The target is a putative quinol monooxygenase from Exiguobacterium, and the sequence used here may be just one domain of it. The site combines two helical stretches, neighbouring strands and a proline-rich loop, mixing nonpolar side chains with several acidic ones. All structures and binding outcomes described here are computed, not measured in an experiment.

Target sequence: MDQFGVLTHYKCTVNDHEALFQVLDELKQLVLEQSECMLYTINVSDKQLDAIFTYEIWSSEAAYQNSLSHELQKFVPLAPSLPVVVVEETNTFRVHM

Starting design, a minibinder of 78 residues: NPMSAAAQRALMIALLAIAVEGVADPGYDPRAAIKEVFRQLYRGSGVTEEQIDEIASGVLEYVRELDERHERRQRRRQ

In silico complex, binder last:
Amino acid sequence: MDQFGVLTHYKCTVNDHEALFQVLDELKQLVLEQSECMLYTINVSDKQLDAIFTYEIWSSEAAYQNSLSHELQKFVPLAPSLPVVVVEETNTFRVHM
Amino acid sequence: NPMSAAAQRALMIALLAIAVEGVADPGYDPRAAIKEVFRQLYRGSGVTEEQIDEIASGVLEYVRELDERHERRQRRRQ
């Protein structure tokens, strides 16, 4: 059974780099409450101070896709366009273990 | 249409940022920030300002819970 890997690049201003890390650490703690999230790392670059990337491993793609839906559906079930911290790229993988 | 996981993360990041800023700045207005997030989220959907107000009230309670989770984590790390 393949696991599901996700690599996400976040872009921020240099002044917001520490704030973005703090927020991502809170998000990490939320998703790690789920046993389906097997790994969540936050990676900061010493050379690119306006970027952070995260790598996640989930037991399945469905677990990843639903990871925050229960928290967020408490408010409104609409499917919208979002105001974002700029997500530069999200890449997904099948992980053989 | 359910939100993509990337969109869900973007929304949660925005809400967490509001919670973190509310602790750091006594003049910060988290209700106004939440309304702006949901105005942009529902841009073009026909959602009214009154509906945004109702959403903001429910979301404000959730943001307070996120703030409490943050405070608990800070205490455990100290």

In the starting design, helix 1 of the binder lays Met12, Ile13 and Leu16 against the surface around target Leu27, while its Arg9 forms a salt bridge with target Glu56. Helix 3 meets target Glu26, Leu30, Glu71 and Phe75. Each variant is made from, and compared with, the best design so far, called the baseline.

## Variant 1: A5V

A5V is predicted to be neutral and is not kept. In helix 1, valine rests against target Tyr64 and Gln65 just as alanine does. The branched side chain finds no new partner, while binder Gln8 loses hydrogen bonds to the target backbone at Gln65 and Leu68.

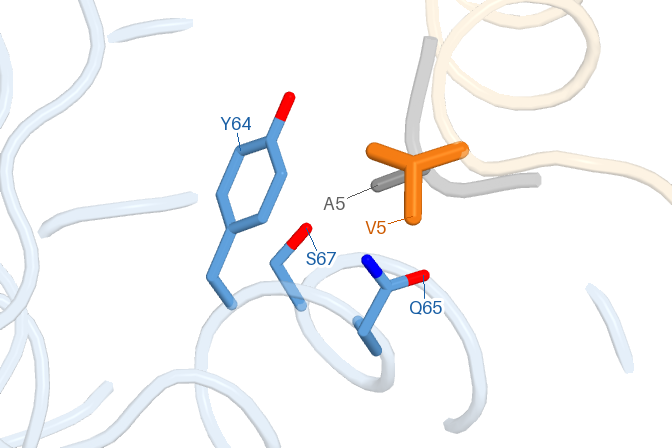
A5V beside target Tyr64, Gln65 and Ser67, with the old side chain gray, the new one orange and target residues blue. Each close-up shows one of several predicted models, with close polar atoms joined by dashes; the description keeps to bonds found in a majority of the models.

## Variant 2: A5V+A7Y

A5V+A7Y scores below the baseline. Binder Ala7, in helix 1, has no lasting contact, and tyrosine there only grazes target Ser81. Since A5V alone is neutral, the tyrosine is the likely liability, though its contacts do not show why.

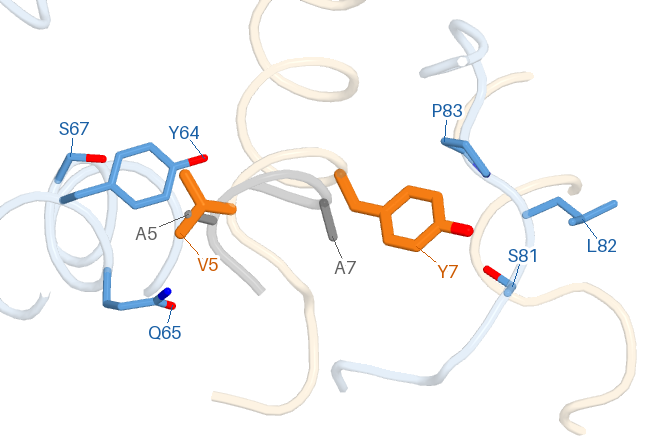
A5V+A7Y, with target Tyr64, Gln65, Ser81 and Leu82.

## Variant 3: A5M+A10I

A5M+A10I is far less likely to bind, by the model. Both edits enlarge helix 1 alanines: Ala5 lies against target Tyr64 and Gln65, while Ala10 has no steady partner. The binder can no longer be placed reliably, and neither edit can be singled out.

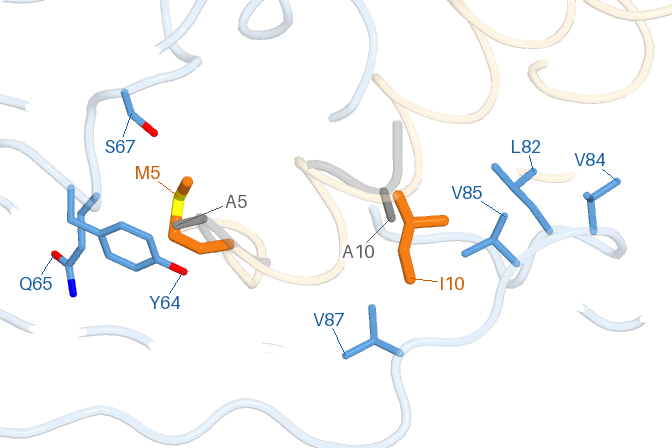
A5M+A10I, with target Tyr64, Gln65, Val84 and Val87.

## Variant 4: L11E+Y42R

L11E+Y42R is expected to reduce affinity sharply. In the baseline, Leu11 of helix 1 contacts target Leu72, and Tyr42 of helix 2 brushes target Val76. The variant yields no dependable complex. Placing charges beside nonpolar groups is a plausible cost, but either edit or both could be responsible.

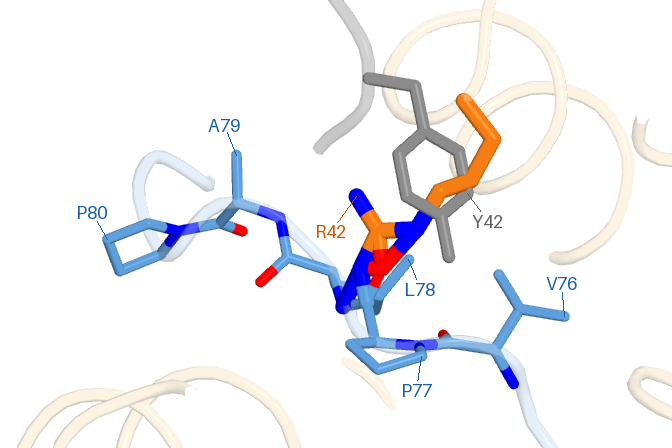
Y42R beside the target loop from Val76 to Pro80.

## Variant 5: F38L

F38L is predicted to be strongly deleterious. Binder Phe38, in helix 2, has no steady target contact in this baseline, yet with leucine the binding geometry becomes uncertain. Direct contacts do not explain this; the aromatic ring may support the packing of the binder's own helices.

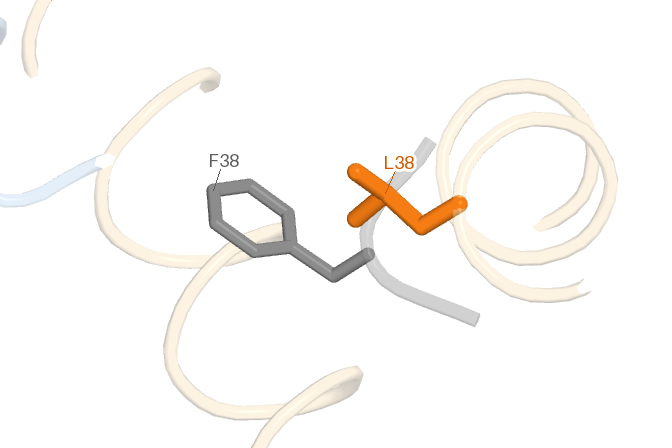
F38L, with no target residue near enough to be drawn.

## Variant 6: V59A

V59A is expected to enhance affinity greatly and becomes the baseline. Both valine and alanine at this helix 3 position touch target Phe75. Elsewhere, binder Val20 gains contact with target Val23 as binder Leu16 loses it, binder Phe38 reaches target Val76, and binder Arg73 forms a salt bridge with target Asp25. The smaller side chain may let the binder settle more closely around Phe75, and alanine also suits a helix better than valine.

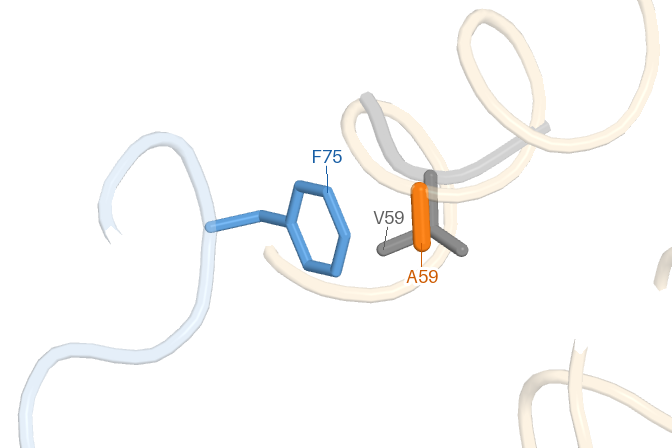
V59A beside target Phe75.

## Variant 7: A17Q

With A17Q, the design scores below the new baseline. Glutamine in helix 1 lies against target Val23, which alanine scarcely reaches, and binder Leu66 gains contact with target Leu30. However, binder Val20 leaves Val23 and the salt bridge to target Asp25 disappears, so the added contacts may displace more useful ones.

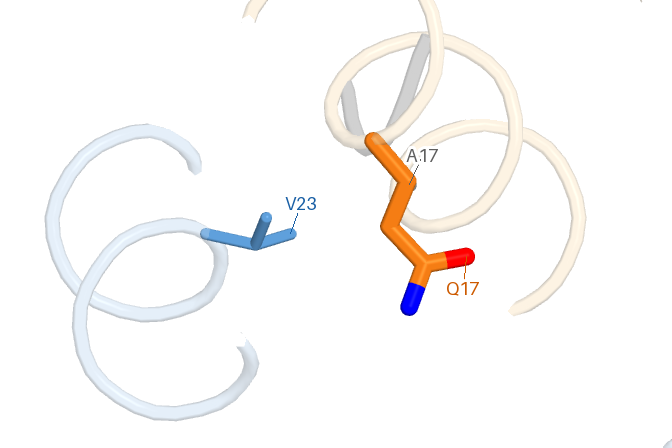
A17Q beside target Val23.

## Variant 8: R9N

R9N makes the design far less likely to bind, by the model. From helix 1, Arg9 pairs with target Glu56, hydrogen-bonds to target Ser67 and leans on target Tyr64. Asparagine gives no reliable bound arrangement. Although polar, it probably lacks the reach and charge that this network needs.

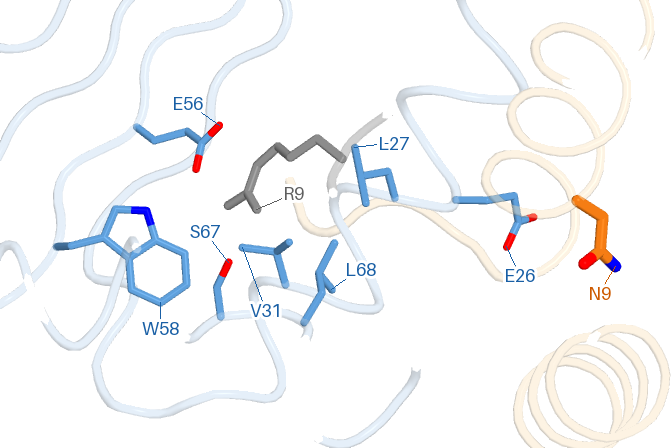
R9N overlaid on the baseline pose, with target Leu27, Glu56, Trp58 and Ser67.

## Variant 9: L16R

L16R scores far below the baseline. Binder Leu16, in helix 1, nestles against target Glu26, Leu27 and Leu30, and with arginine no clear placement emerges. Despite the nearby glutamate, the position appears to call for nonpolar packing, where a charged group would pay for shedding its water.

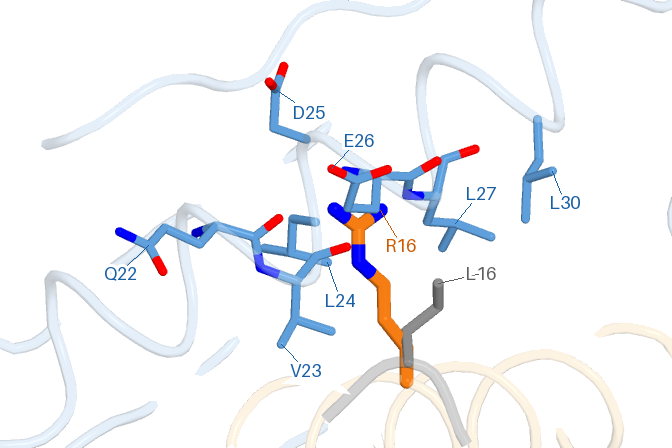
L16R overlaid on the baseline pose, with target Val23, Glu26, Leu27 and Leu30.

## Variant 10: A17R+D67G

A17R+D67G is predicted to be beneficial, and both edits join V59A in the baseline. Where binder Ala17 only skims target Val23, arginine lies along it and forms a salt bridge with target Asp16. Position 67, in helix 3, has no steady contact before or after, though neighbouring Leu66 gains target Leu30. The charge pair, which glutamine cannot offer, is a plausible explanation, but neither edit is tested alone.

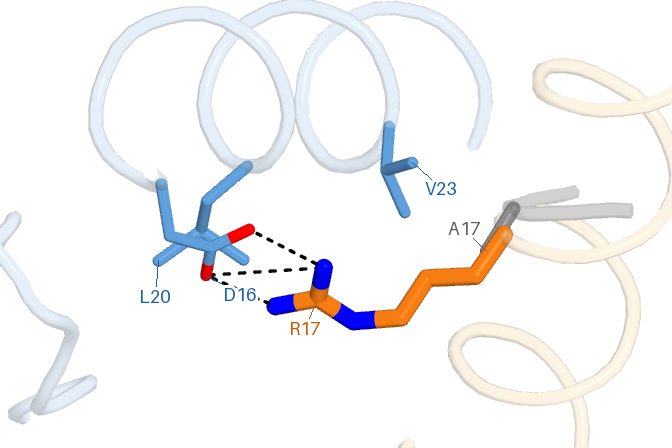
A17R with target Asp16, Leu20 and Val23.

## Variant 11: A5W+Y42W

A5W+Y42W scores level with the baseline and is not kept. Binder Trp5 retains alanine's contacts with target Tyr64 and Gln65 and adds Thr90. Binder Tyr42 by now touches target Leu78 and Pro80 and hydrogen-bonds to the Leu78 backbone; tryptophan instead meets target Ala79 and Leu82. Hydrogen bonds to Gln65 also disappear, so new packing may merely offset lost polar contacts.

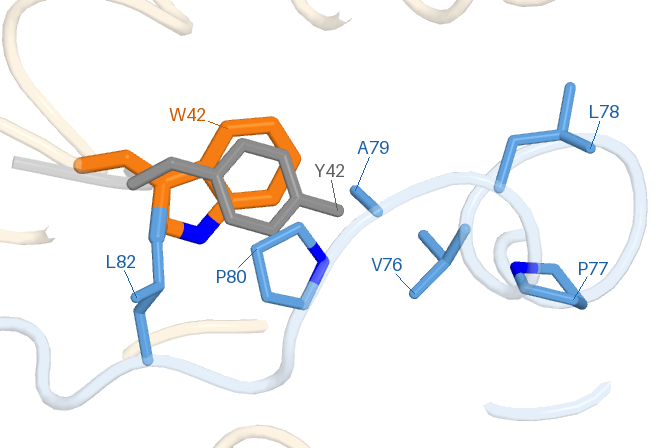
Y42W with target Leu78, Ala79, Pro80 and Leu82.

## Variant 12: R69E

R69E is expected to leave affinity about the same, so the baseline stands. Arg69, in helix 3, touches target Leu30 and pairs with target Glu33, whereas glutamate holds no steady contact. This salt bridge seems to contribute little, as is common for charge pairs exposed to water.

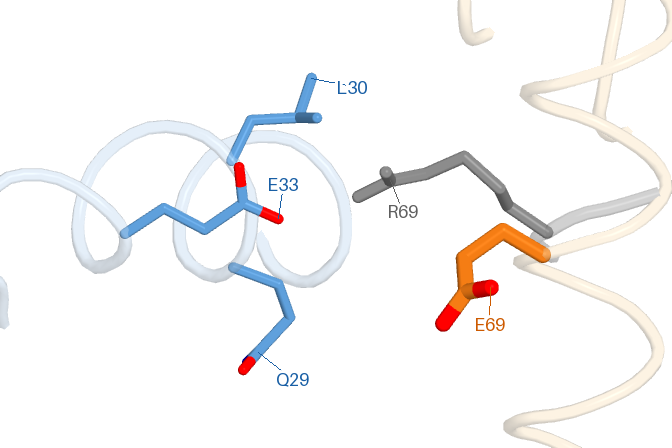
R69E with target Gln29, Leu30 and Glu33.

## Variant 13: R43L

R43L is predicted to be neutral and is set aside. Arg43, in a binder loop, only brushes target Ser81 and Leu82, and leucine makes similarly faint contact with Leu82. The position seems too peripheral to reward a nonpolar side chain.

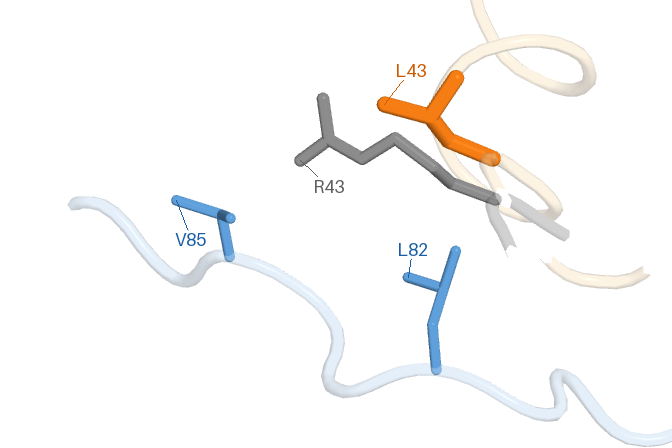
R43L with target Leu82 and Val85.

## Variant 14: L66I

The L66I variant scores on a par with the baseline, which stays. In helix 3, leucine sits against target Leu30, while isoleucine only grazes it and target Glu26. Looser packing here appears tolerable.

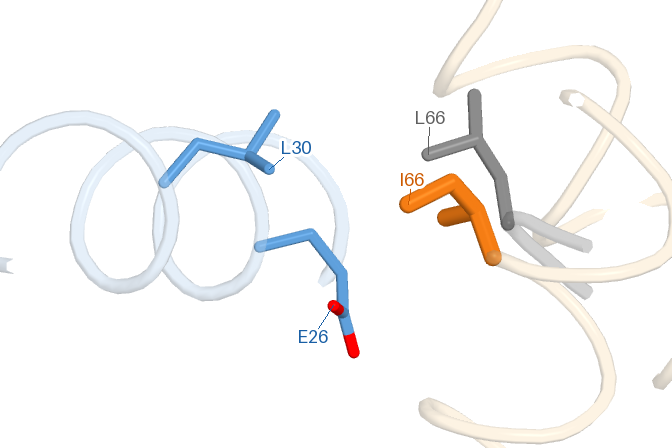
L66I with target Glu26 and Leu30.

## Variant 15: R43I

R43I is about as likely to bind as the baseline, by the model, and is not adopted. The loop arginine's faint contacts give way to a backbone hydrogen bond with target Ser81. As with leucine, side-chain identity seems to matter little here.

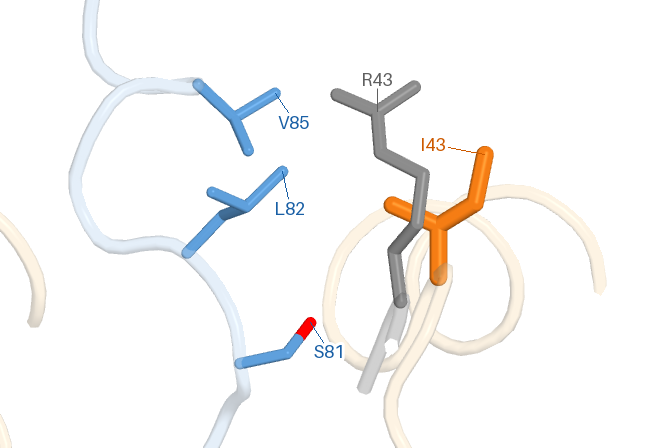
R43I with target Ser81, Leu82 and Val85.

## Variant 16: L16K+R69K

L16K+R69K is expected to reduce affinity severely. The edits replace binder Leu16, which lies on target Glu26 and Leu27, and binder Arg69, the partner of target Glu33, and no trustworthy complex results. Lys16 is the likelier cause, since arginine there is also strongly disfavored while position 69 tolerates even charge reversal.

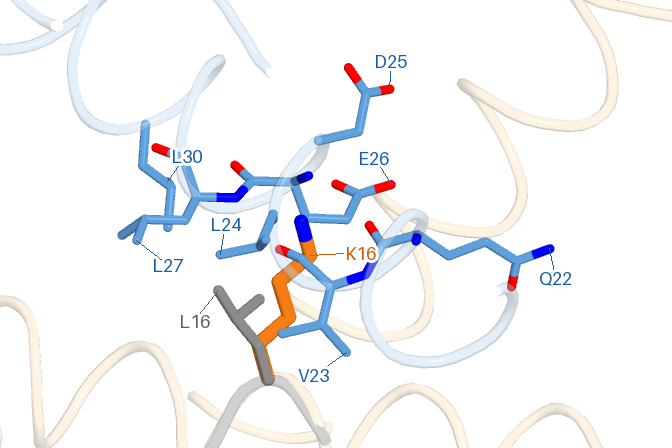
L16K overlaid on the baseline pose, with target Val23, Glu26, Leu27 and Leu30.

## Variant 17: A10I+V20A

Together, the edits A10I+V20A are predicted to be neutral, and neither is kept. In helix 1, Ala10 hardly reaches target Glu88, whereas isoleucine packs against target Val87. Shortening binder Val20 removes its contact with target Val23. The gain and loss may cancel, or both may be minor.

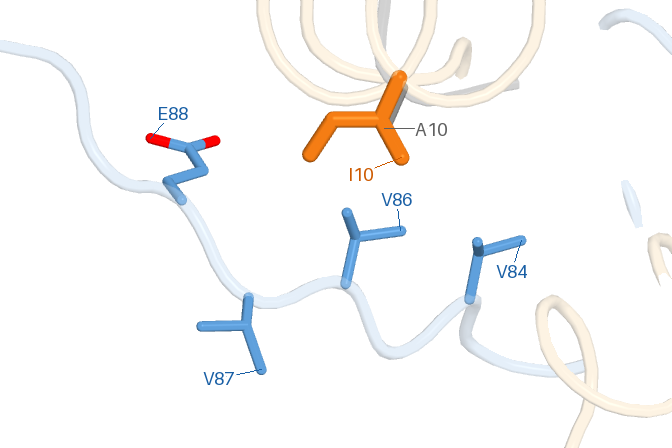
A10I with target Val84, Val86, Val87 and Glu88.

## Variant 18: L15I

L15I scores about the same as the baseline and does not replace it. Either isomer at this helix 1 position contacts target Phe75, while binder Met12 shifts from target Leu68 and Leu72 to Glu71. Keeping the size and nonpolar character appears to be enough.

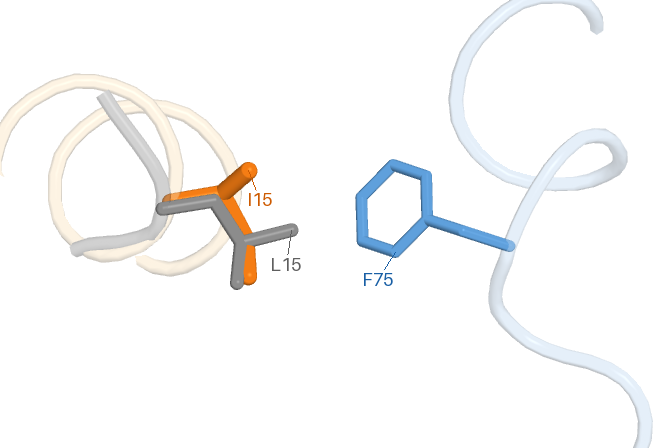
L15I beside target Phe75.

## Variant 19: R9G+L41V

R9G+L41V is predicted to be strongly deleterious. Glycine removes the binder side chain that engages target Glu56 and Ser67 and may weaken helix 1. Valine shortens Leu41 of helix 2, which rests on target Pro80 and Val84. No reliable placement remains. The R9N result suggests that losing arginine could suffice, leaving the effect of L41V unknown.

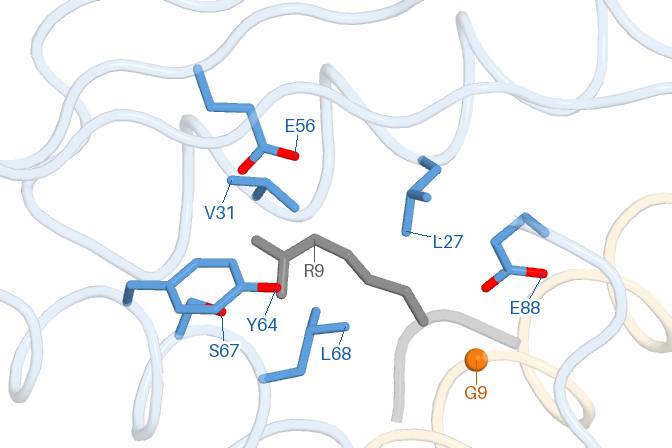
R9G overlaid on the baseline pose, with target Leu27, Glu56, Tyr64 and Ser67.

## What the target asks of a binder

The best design overall is variant 10, which carries V59A+A17R+D67G and is far more likely to bind than the start, by the model. Its interface is predicted with confidence.

Final sequence: NPMSAAAQRALMIALLRIAVEGVADPGYDPRAAIKEVFRQLYRGSGVTEEQIDEIASGALEYVRELGERHERRQRRRQ

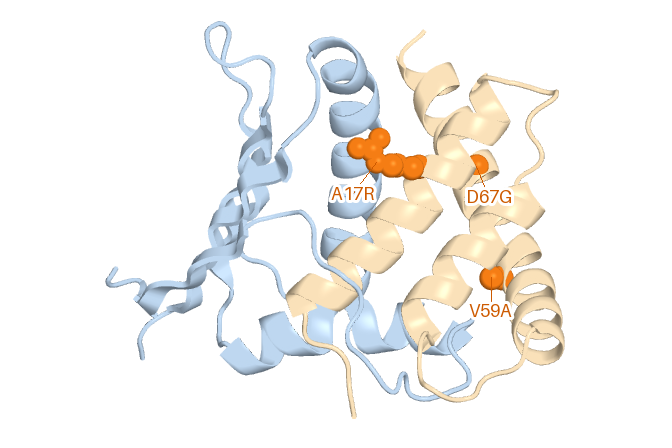
The whole final complex, with the target pale blue, the binder pale orange and the V59A, A17R and D67G positions as orange spheres.

The predictions favor a nonpolar face on binder helix 1, with Leu11, Met12, Ile13 and Leu16 covering target Val23, Leu27, Leu30 and Leu72. They also favor a long, positive side chain at binder position 9 to reach target Glu56. Arginine at position 17, facing target Asp16, appears helpful too, although its effect is not separated from that of D67G.

Around target Phe75, the preferred binder has a small alanine at 59, phenylalanine at 38, and leucine or isoleucine at 15. Binder Leu41 and Tyr42 cover the target loop near Pro80. Binder Tyr62 hydrogen-bonds to target Glu71, and binder His70 and Arg73 engage target Glu26, though no variant tests these contacts. Binder positions 43, 66 and 69 accept the substitutions tried with little predicted effect.

The predictions argue against positive charge at binder position 16, shortening Arg9, leucine at 38, valine at 59, glutamine at 17 and probably tyrosine at 7. They also disfavor the pairs L11E+Y42R and A5M+A10I. Above all, they favor side chains that fit the available space, with charges placed where they can reach a partner without disturbing the nonpolar core of the interface.